Designing a minibinder against a YdhG-like protein

Let's begin with the surface the binder covers. Our target is a YdhG-like domain-containing protein from Flavobacteriales, and the site is made mostly of strands and loops, with a helix at one edge. It offers a mixture of aromatic rings, other nonpolar side chains and charged groups, most of them positive. Facing it is a helical minibinder of 73 residues.

Here is the target: MNPIQEYFYRIEEPDRSTLLFLRKKILESDQENITETFSFGLPFFKYKKKMLCYLYYSKKHKKHYVSFYHGDRLNHPELIQEGRKKFKILLINEEEDLPVQLILNLITEVKQFIKA

Here is the starting binder: MTIREKLLEQINEILTVYNDDKKKVAEKMKELKKISMKDLIKEYKKYSKQLFKYEMDGDPYPEGYIYLVRSLN

Co-folded model of the target and the binder:
Amino acid sequence: MNPIQEYFYRIEEPDRSTLLFLRKKILESDQENITETFSFGLPFFKYKKKMLCYLYYSKKHKKHYVSFYHGDRLNHPELIQEGRKKFKILLINEEEDLPVQLILNLITEVKQFIKA
Amino acid sequence: MTIREKLLEQINEILTVYNDDKKKVAEKMKELKKISMKDLIKEYKKYSKQLFKYEMDGDPYPEGYIYLVRSLN
């Protein structure tokens, strides 16, 4: 089992299925330019081989999240920076529908700051 | 890609996030290409810990290099 599959396998349901669905949507949104790596012990997505976003779990918030590179340049009200310098996160709320379109729109914004 | 090359790539990515001076990053990477694997793993742990401290609210350091080793076997 590769490290990416192993990471998701360890997550309990329903969160595992939610995150796998999100992973699929991110990859499908740009099959040519978005790739997936296992970096720093977590699933990372790259746009043209440069950092784009990653998935992780926050012990502080007890929620999974999507973290966006260049987050200091993003201004969406649901993003939180806290003490972060270069990333902002979007918490995934288990009691709400996964905001796939918002996540994809934020990814499109981040792409504008990544020079190929 | 070797384990050494993957560690170097990930360190370069971290340094680039926090250092706008591309010449300074390149000079540091030139130094890291010459050190032992043991010392390179130490540098990787240091930079990964900095990334987690700043971006992940001080969450525990994941042993990410262990997964790199396993993925190449």

Every structure and outcome we discuss is computed, and none is measured in an experiment.

At the start, the binder's first and third helices both touch target Phe40. The third also meets the target stretch from Arg84 to Phe87, and a loop leads on to the fourth helix, near target Glu6 and Arg10. We compare each mutant with the parent sequence, meaning the best design up to that point.

1. Adding L51M/D59G to the binder is predicted to make little difference to binding. In the third helix, binder Leu51 rests against target Phe40, and the longer methionine also reaches target Phe44 and Phe87. In the loop, binder Asp59 only grazes the target, and glycine makes no lasting contact. The extra packing brings no net benefit in this pair, so we keep the starting sequence.

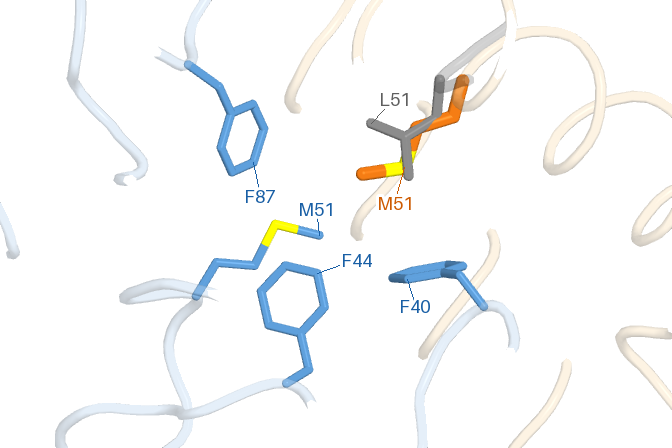
L51M beside target Phe40, Phe44, Met51 and Phe87, with the old side chain in gray, the new one in orange and target residues in blue. Each close-up shows one of several predicted models, with close polar atoms joined by dashes; a bond that most other predictions lack is treated as absent in the text.

2. The Q10Y/E55Y mutant is expected to bind less tightly than the parent sequence. Binder Gln10, in the first helix, hydrogen-bonds to the backbone of target Phe40, while binder Glu55, in the third, does so with target Lys85, Lys86 and Phe87. Bulky rings may fit these polar sites poorly, but the mutant cannot be placed reliably, so we have no new contacts to inspect.

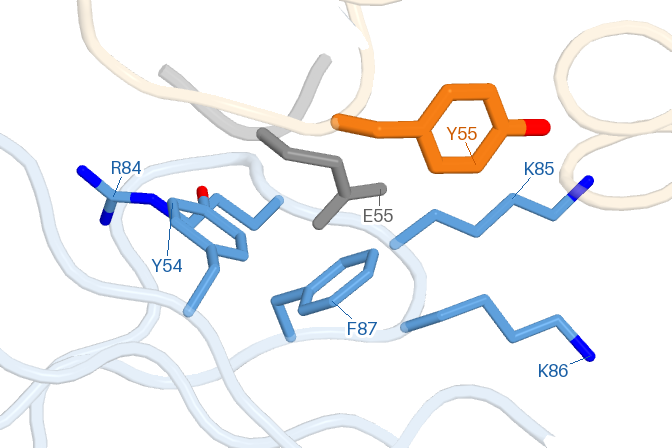
E55Y with target Tyr54 and the stretch from Arg84 to Phe87.

3. With Y18N/M56F in place, the modelled binder holds the target about as well as before. Shortening binder Tyr18 removes its contact with target Lys86, although binder Asp20 now pairs with that lysine. In the loop, phenylalanine keeps the contact of binder Met56 with target Tyr54 and adds target Leu42. Gains and losses may cancel, and neither mutation is carried forward.

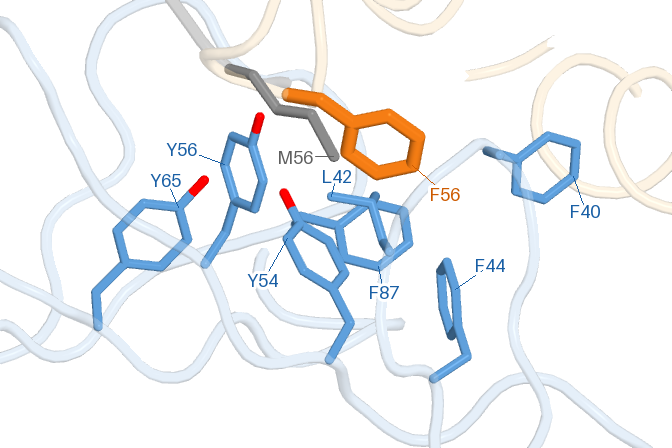
M56F among target residues including Leu42, Tyr54 and Tyr56.

4. Swapping in K6L/L51Q leaves us with a weaker predicted binder. Binder Lys6 has no stable partner here, whereas binder Leu51 lies against target Phe40. A polar amide could be a poor neighbour for that ring. However, the mutant has no trustworthy pose, and we cannot separate the two mutations.

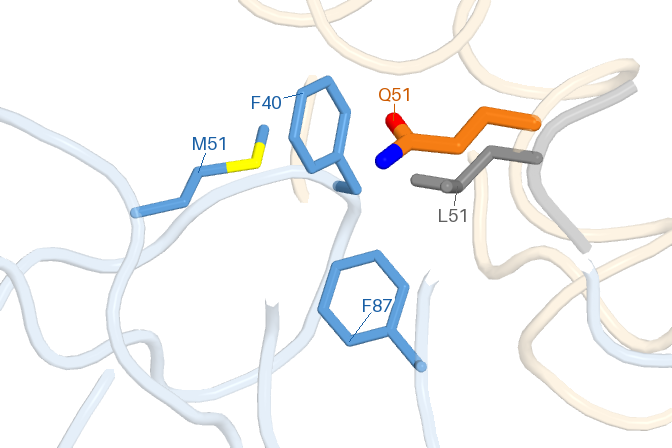
L51Q with target Phe40, Met51 and Phe87.

5. Adding Y18W/G64L should leave predicted binding about where it is. Tryptophan gives up the contact between binder Tyr18 and target Lys86. Binder Gly64, in the fourth helix, only brushes target Phe40 and Gly41, and leucine finds no regular partner. Neither larger side chain adds packing of its own, and the parent sequence stands.

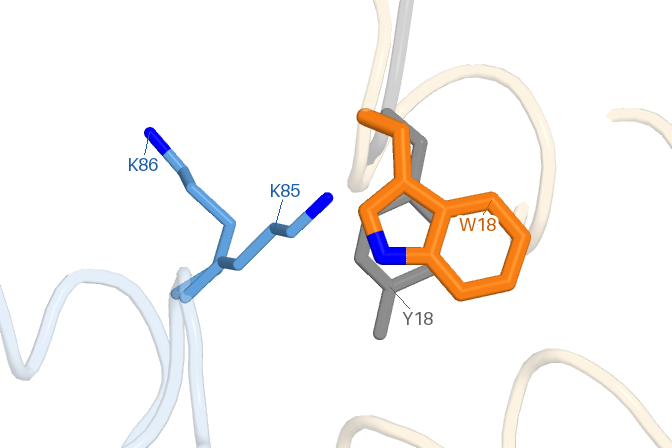
Y18W beside target Lys85 and Lys86.

6. The Q10S/E55V mutant is computed to bind less tightly than the parent sequence. Serine at binder position 10 may be too short to reach the backbone of target Phe40, and the side chain of binder Val55 cannot form hydrogen bonds at all. That is chemical inference, since no dependable complex emerges. Both larger and smaller residues have now fared worse at this pair of positions.

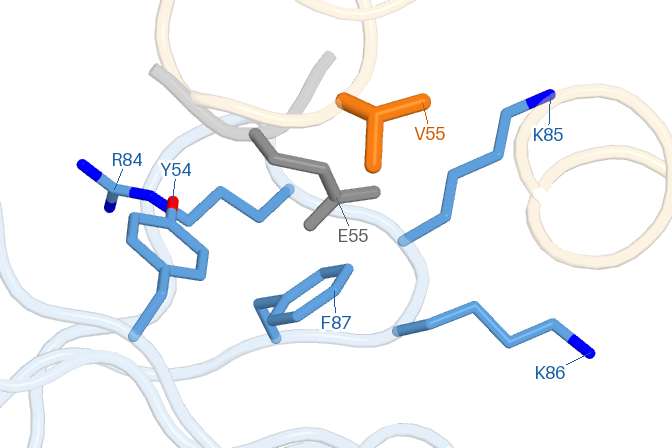
E55V with target Tyr54, Arg84, Lys85, Lys86 and Phe87.

7. With Q10E/D59A in place, the binder is predicted to bind far better. Binder Glu10 does what glutamine did, lying against target Ser39 and Phe40 and bonding to the latter's backbone, while binder Ala59 just skims target Tyr56. Those contacts alone do not explain the gain. The whole binder shifts, though: its Lys6 bonds to target Ser39 and its Glu9 pairs with target Lys46, while its Phe52 leaves target Leu42 and Tyr56. The new seating may be what helps. This mutant becomes the parent sequence.

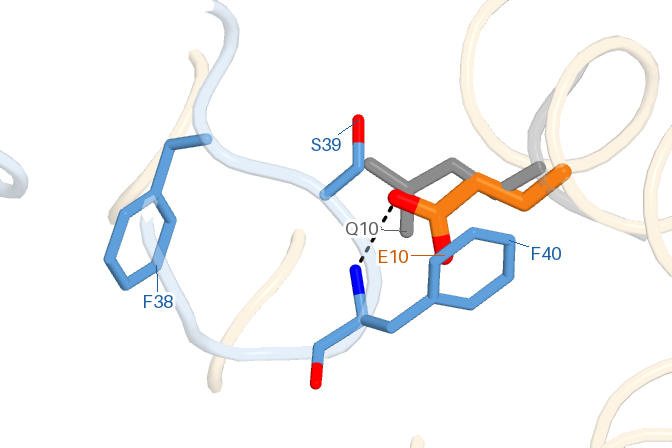
Q10E beside target Phe38, Ser39 and Phe40.

8. Swapping in E55W/Y67F is expected to give a much weaker binder. In a shifted pose, binder Trp55 touches target Phe40, Phe44, Met51, Tyr54 and Phe87, but the glutamate's bonds to the backbone of target Lys85 through Phe87 are gone. Binder Tyr67 lies along target Phe38 through Gly41 in the parent sequence and bonds to the backbone there; phenylalanine, lacking the hydroxyl, loses touch. Broad nonpolar contact apparently cannot repay these losses.

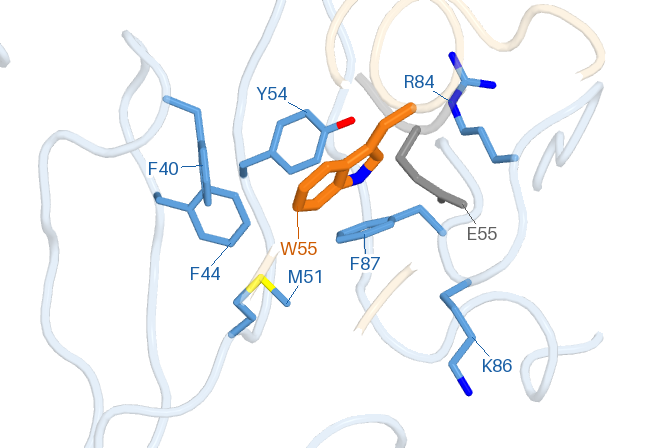
E55W among target residues including Phe40, Phe44, Met51, Tyr54 and Phe87.

9. Adding D57P/A59D makes predicted binding much tighter. Binder Asp57 trades a salt bridge with target Arg84 and a hydrogen bond with target Tyr65 for proline's packing against that arginine. The pose moves, and the restored binder Asp59 now sits against target Tyr56, bonding to target Tyr65 and the backbone of target Lys59. Remember that this same aspartate hardly touches anything in the starting design. Proline restricts a backbone, so it may shape the loop to present the aspartate, though neither mutation is tested alone. Both enter the parent sequence.

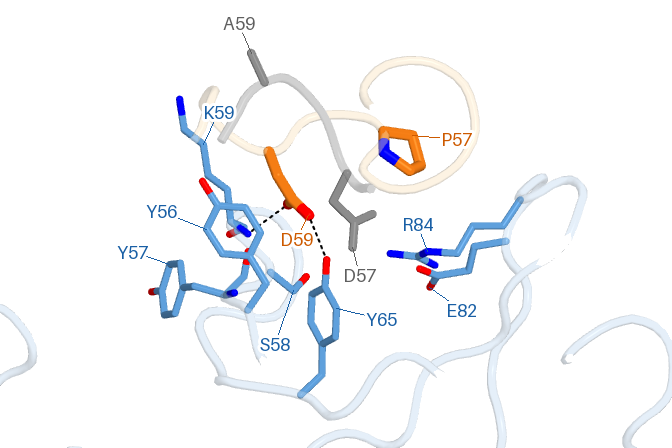
D57P/A59D near target Tyr56, Lys59, Tyr65 and Arg84, with the old binder laid onto the new pose.

10. The E55I/D59V mutant is predicted to bind far less tightly than the parent sequence. Binder Ile55 still touches target Phe87, and binder Val59 meets target Leu42 and Tyr56 as the pose shifts. But all the hydrogen bonds made by the two acidic residues disappear, which is a likely reason for the drop.

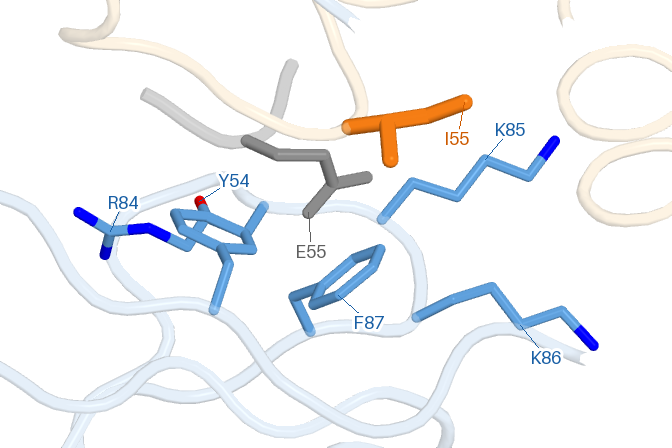
E55I with target Tyr54 and Arg84 through Phe87.

11. With E10K/F52V in place, computed binding is much worse. Binder Lys10 bonds to target Ser39, but it loses the backbone bond to target Phe40 and brings a positive charge close to target Lys46. Meanwhile, shrinking binder Phe52 to valine leaves it scarcely reaching target Phe40. Repulsion and a looser hold around that ring could both contribute.

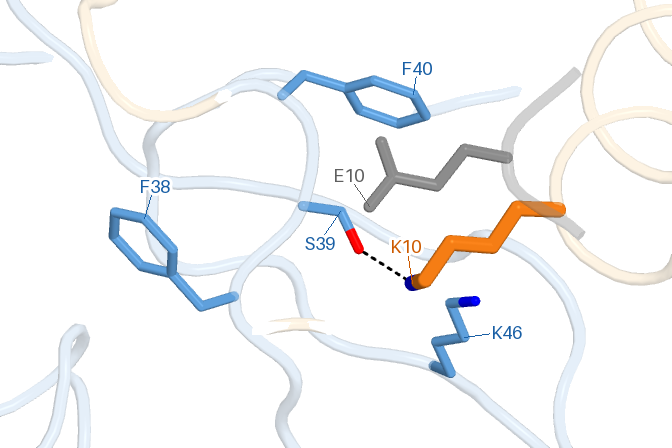
E10K with target Phe38, Ser39, Phe40 and Lys46.

12. Swapping in E55Q/Y65Q leaves a far weaker binder in the prediction. Binder Gln55 is nearly the shape of glutamate, and it keeps both the contact with target Phe87 and its own backbone's bond to target Arg84. Yet the bonds to the backbone of target Lys85 through Phe87 vanish. A carboxylate accepts hydrogen bonds at both oxygens, so it probably suits a run of backbone NH groups better than an amide does. Binder Tyr65 has only a glancing contact to lose, although its mutation may still matter.

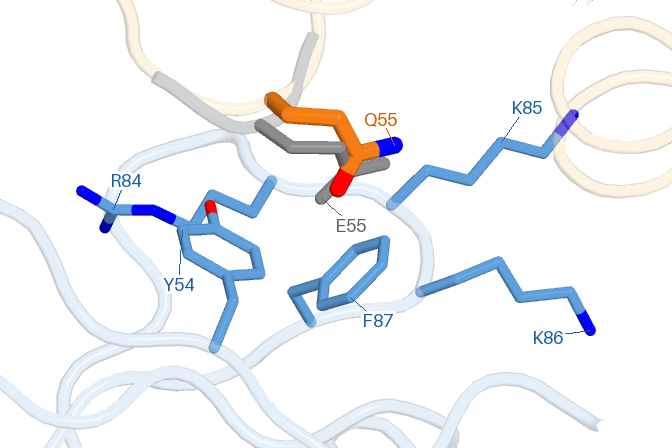
E55Q beside target Tyr54, Arg84, Lys85, Lys86 and Phe87.

13. Adding D59V/G64Q is expected to weaken binding. Binder Val59 again settles against target Leu42 and Tyr56 in a shifted pose, without the aspartate's bonds to target Lys59 and Tyr65. Binder Gln64 finds no stable partner. The loss is smaller than in mutant 10, which shares D59V and the same parent sequence, suggesting that E55I does additional harm there.

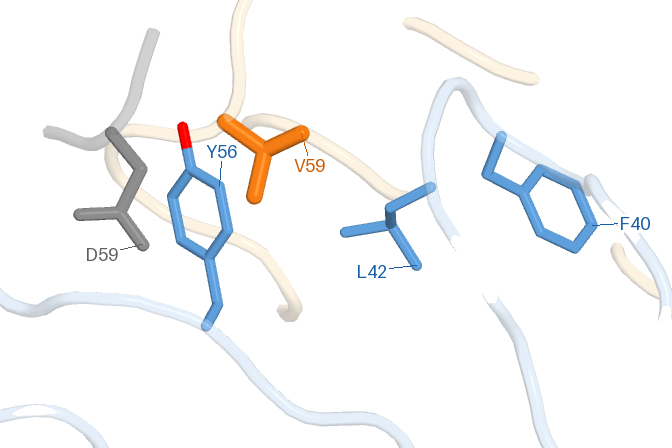
D59V with target Phe40, Leu42 and Tyr56, with the old binder laid onto the new pose.

14. The Y54E/M56G mutant is modelled as binding much less tightly than the parent sequence. Binder Glu54 stays against target Lys85 and even gains a salt bridge to it. However, glycine removes the side chain with which binder Met56 covers target Tyr54 and Tyr56, and it may also loosen the loop. Those costs plausibly outweigh the new charge pair, though losing the binder's tyrosine could hurt too.

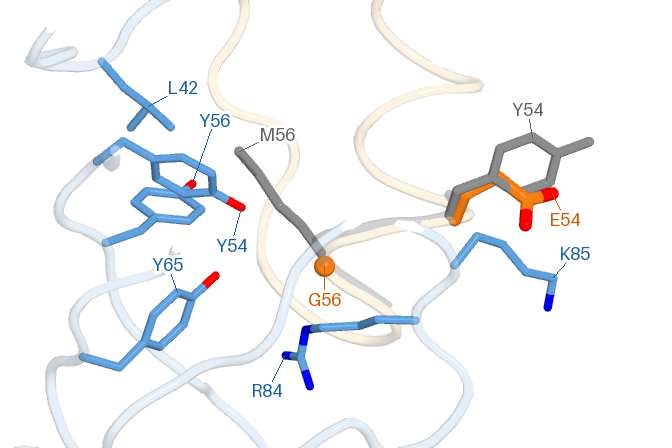
Y54E/M56G among target residues including Tyr54, Tyr56, Arg84 and Lys85.

15. With E27K/Y67K in place, the binder is predicted to bind better. By now binder Tyr67 has no persistent target contact, and lysine there forms a salt bridge with target Glu6, despite lying near the positive target Arg10. Binder Gly64 gains a backbone-to-backbone bond with target Gly41, while binder Glu63 loses its pairing with target Arg10. Binder position 27, in the second helix, stays off the interface, so Y67K offers the more direct explanation without being isolated. Both mutations join the parent sequence.

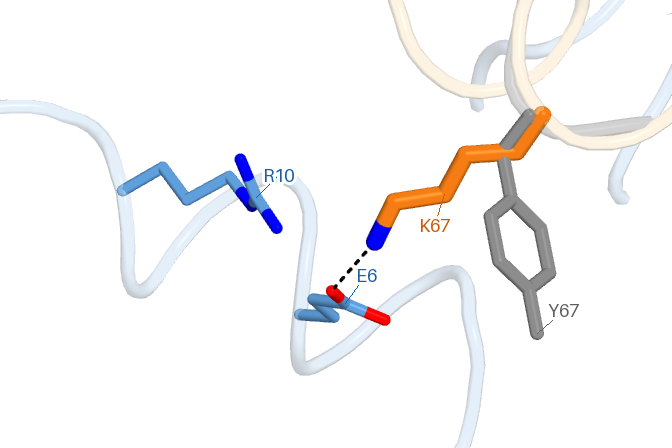
Y67K with target Glu6 and Arg10.

16. Swapping in E10V/F52M gives a binder expected to be far weaker. Binder Glu10 and Phe52 both touch target Phe40, and the glutamate also bonds to its backbone. Neither replacement keeps a regular target contact, and the binder moves. New bonds from the backbone of binder Thr16 and Val17 to target Tyr69 seem unable to compensate.

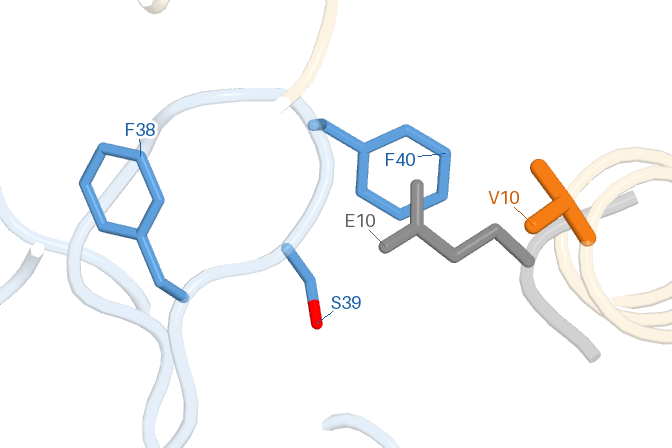
E10V beside target Phe38, Ser39 and Phe40.

17. Adding V17W/P57W makes computed binding much weaker. Binder Val17, in the first helix, fits against target Met51, Tyr69 and Lys86; tryptophan leaves the lysine and extends to target Phe40, Phe44 and Phe87. At binder position 57, tryptophan exchanges target Arg84 for Glu82 and Gly83. The bulk may disturb neighbouring interactions, since binder Glu55 stops packing against target Lys85 and binder Gly64 loses its bond to target Gly41.

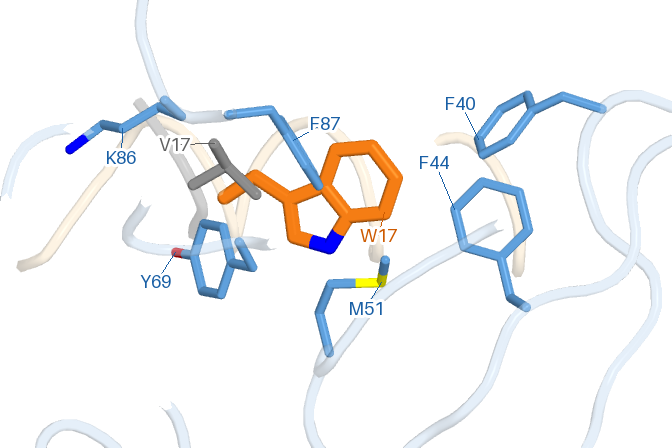
V17W among target Phe40, Phe44, Met51, Tyr69, Lys86 and Phe87.

18. The E55F/P62F mutant is predicted to bind far less tightly than the parent sequence. It removes the carboxylate of binder Glu55 and replaces binder Pro62, a loop residue nestled against target Gly41, Leu42 and Tyr56. Lost hydrogen bonds and an altered loop are reasonable suspects, but the mutant's placement is too uncertain to tell us more.

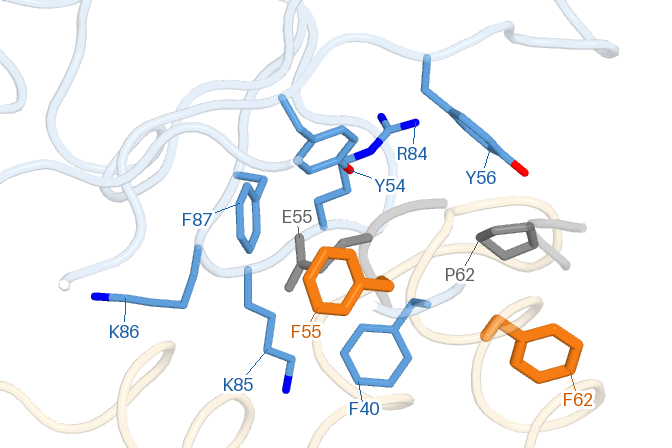
E55F/P62F with target Phe40, Tyr54, Tyr56 and Arg84 through Phe87.

19. With E10Y/D59F in place, the binder is expected to bind much worse. Binder Glu10 and Asp59 both bond to the target backbone, at Phe40 and Lys59 respectively, and large aromatic side chains are unlikely to reproduce that geometry. No reliable pose is available to check this reading.

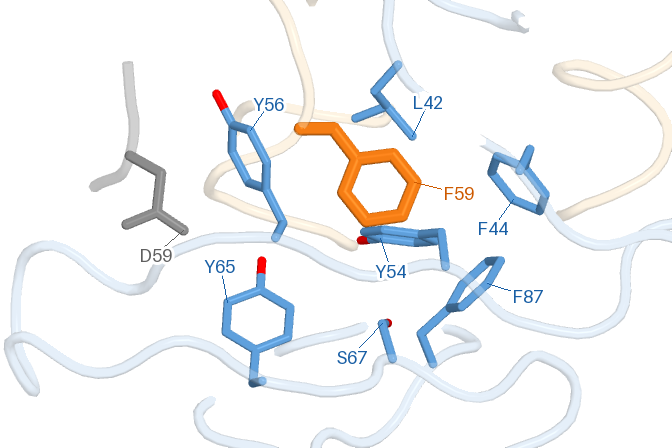
D59F near target residues including Leu42, Tyr56 and Tyr65, with the mutant laid onto the earlier design's pose.

The best design of the series is therefore mutant 15. It differs from the start by Q10E/E27K/D57P/Y67K, with binder position 59 back at its original aspartate. Its interface is modelled with confidence, and its predicted binding is far better than that of the starting binder.

Here is its sequence: MTIREKLLEEINEILTVYNDDKKKVAKKMKELKKISMKDLIKEYKKYSKQLFKYEMPGDPYPEGYIKLVRSLN

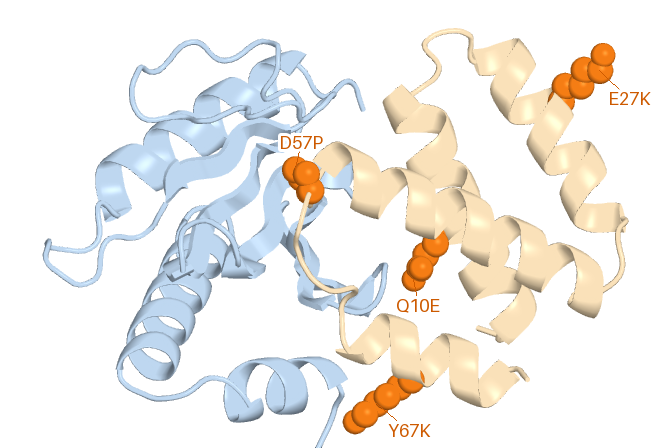
The whole final complex, with the target in pale blue, the binder in pale orange and the side chains that differ from the start as orange spheres.

So what does this target want? Because the mutations come in pairs, our reading of any one position is an inference. Most consistently, the predictions favor acidic side chains that hydrogen-bond to the target backbone: binder Glu55 at target Lys85 through Phe87, and binder Glu10 at target Phe40. Every mutant that replaces binder Glu55 fares worse, even with glutamine. In the binder's loop, they favor Asp59 together with Pro57, and at the edge they favor binder Lys67, facing target Glu6.

Around those polar contacts, the favored design has nonpolar side chains of fitting size. Binder Ile14, Leu51 and Phe52 gather around target Phe40, binder Val17 meets target Met51 and Tyr69, and binder Met56 and Pro62 lie against target Tyr56. Binder position 18 appears tolerant, as do methionine at 51 and phenylalanine at 56, at least in the starting design.

The predictions disfavor trading the binder's backbone-bonding acids for nonpolar or aromatic residues, putting a positive charge at position 10, making position 51 polar, trimming positions 52 or 56, and placing tryptophans at 17 and 57. On this surface, they favor keeping the hydrogen bonds intact over simply touching more of the target.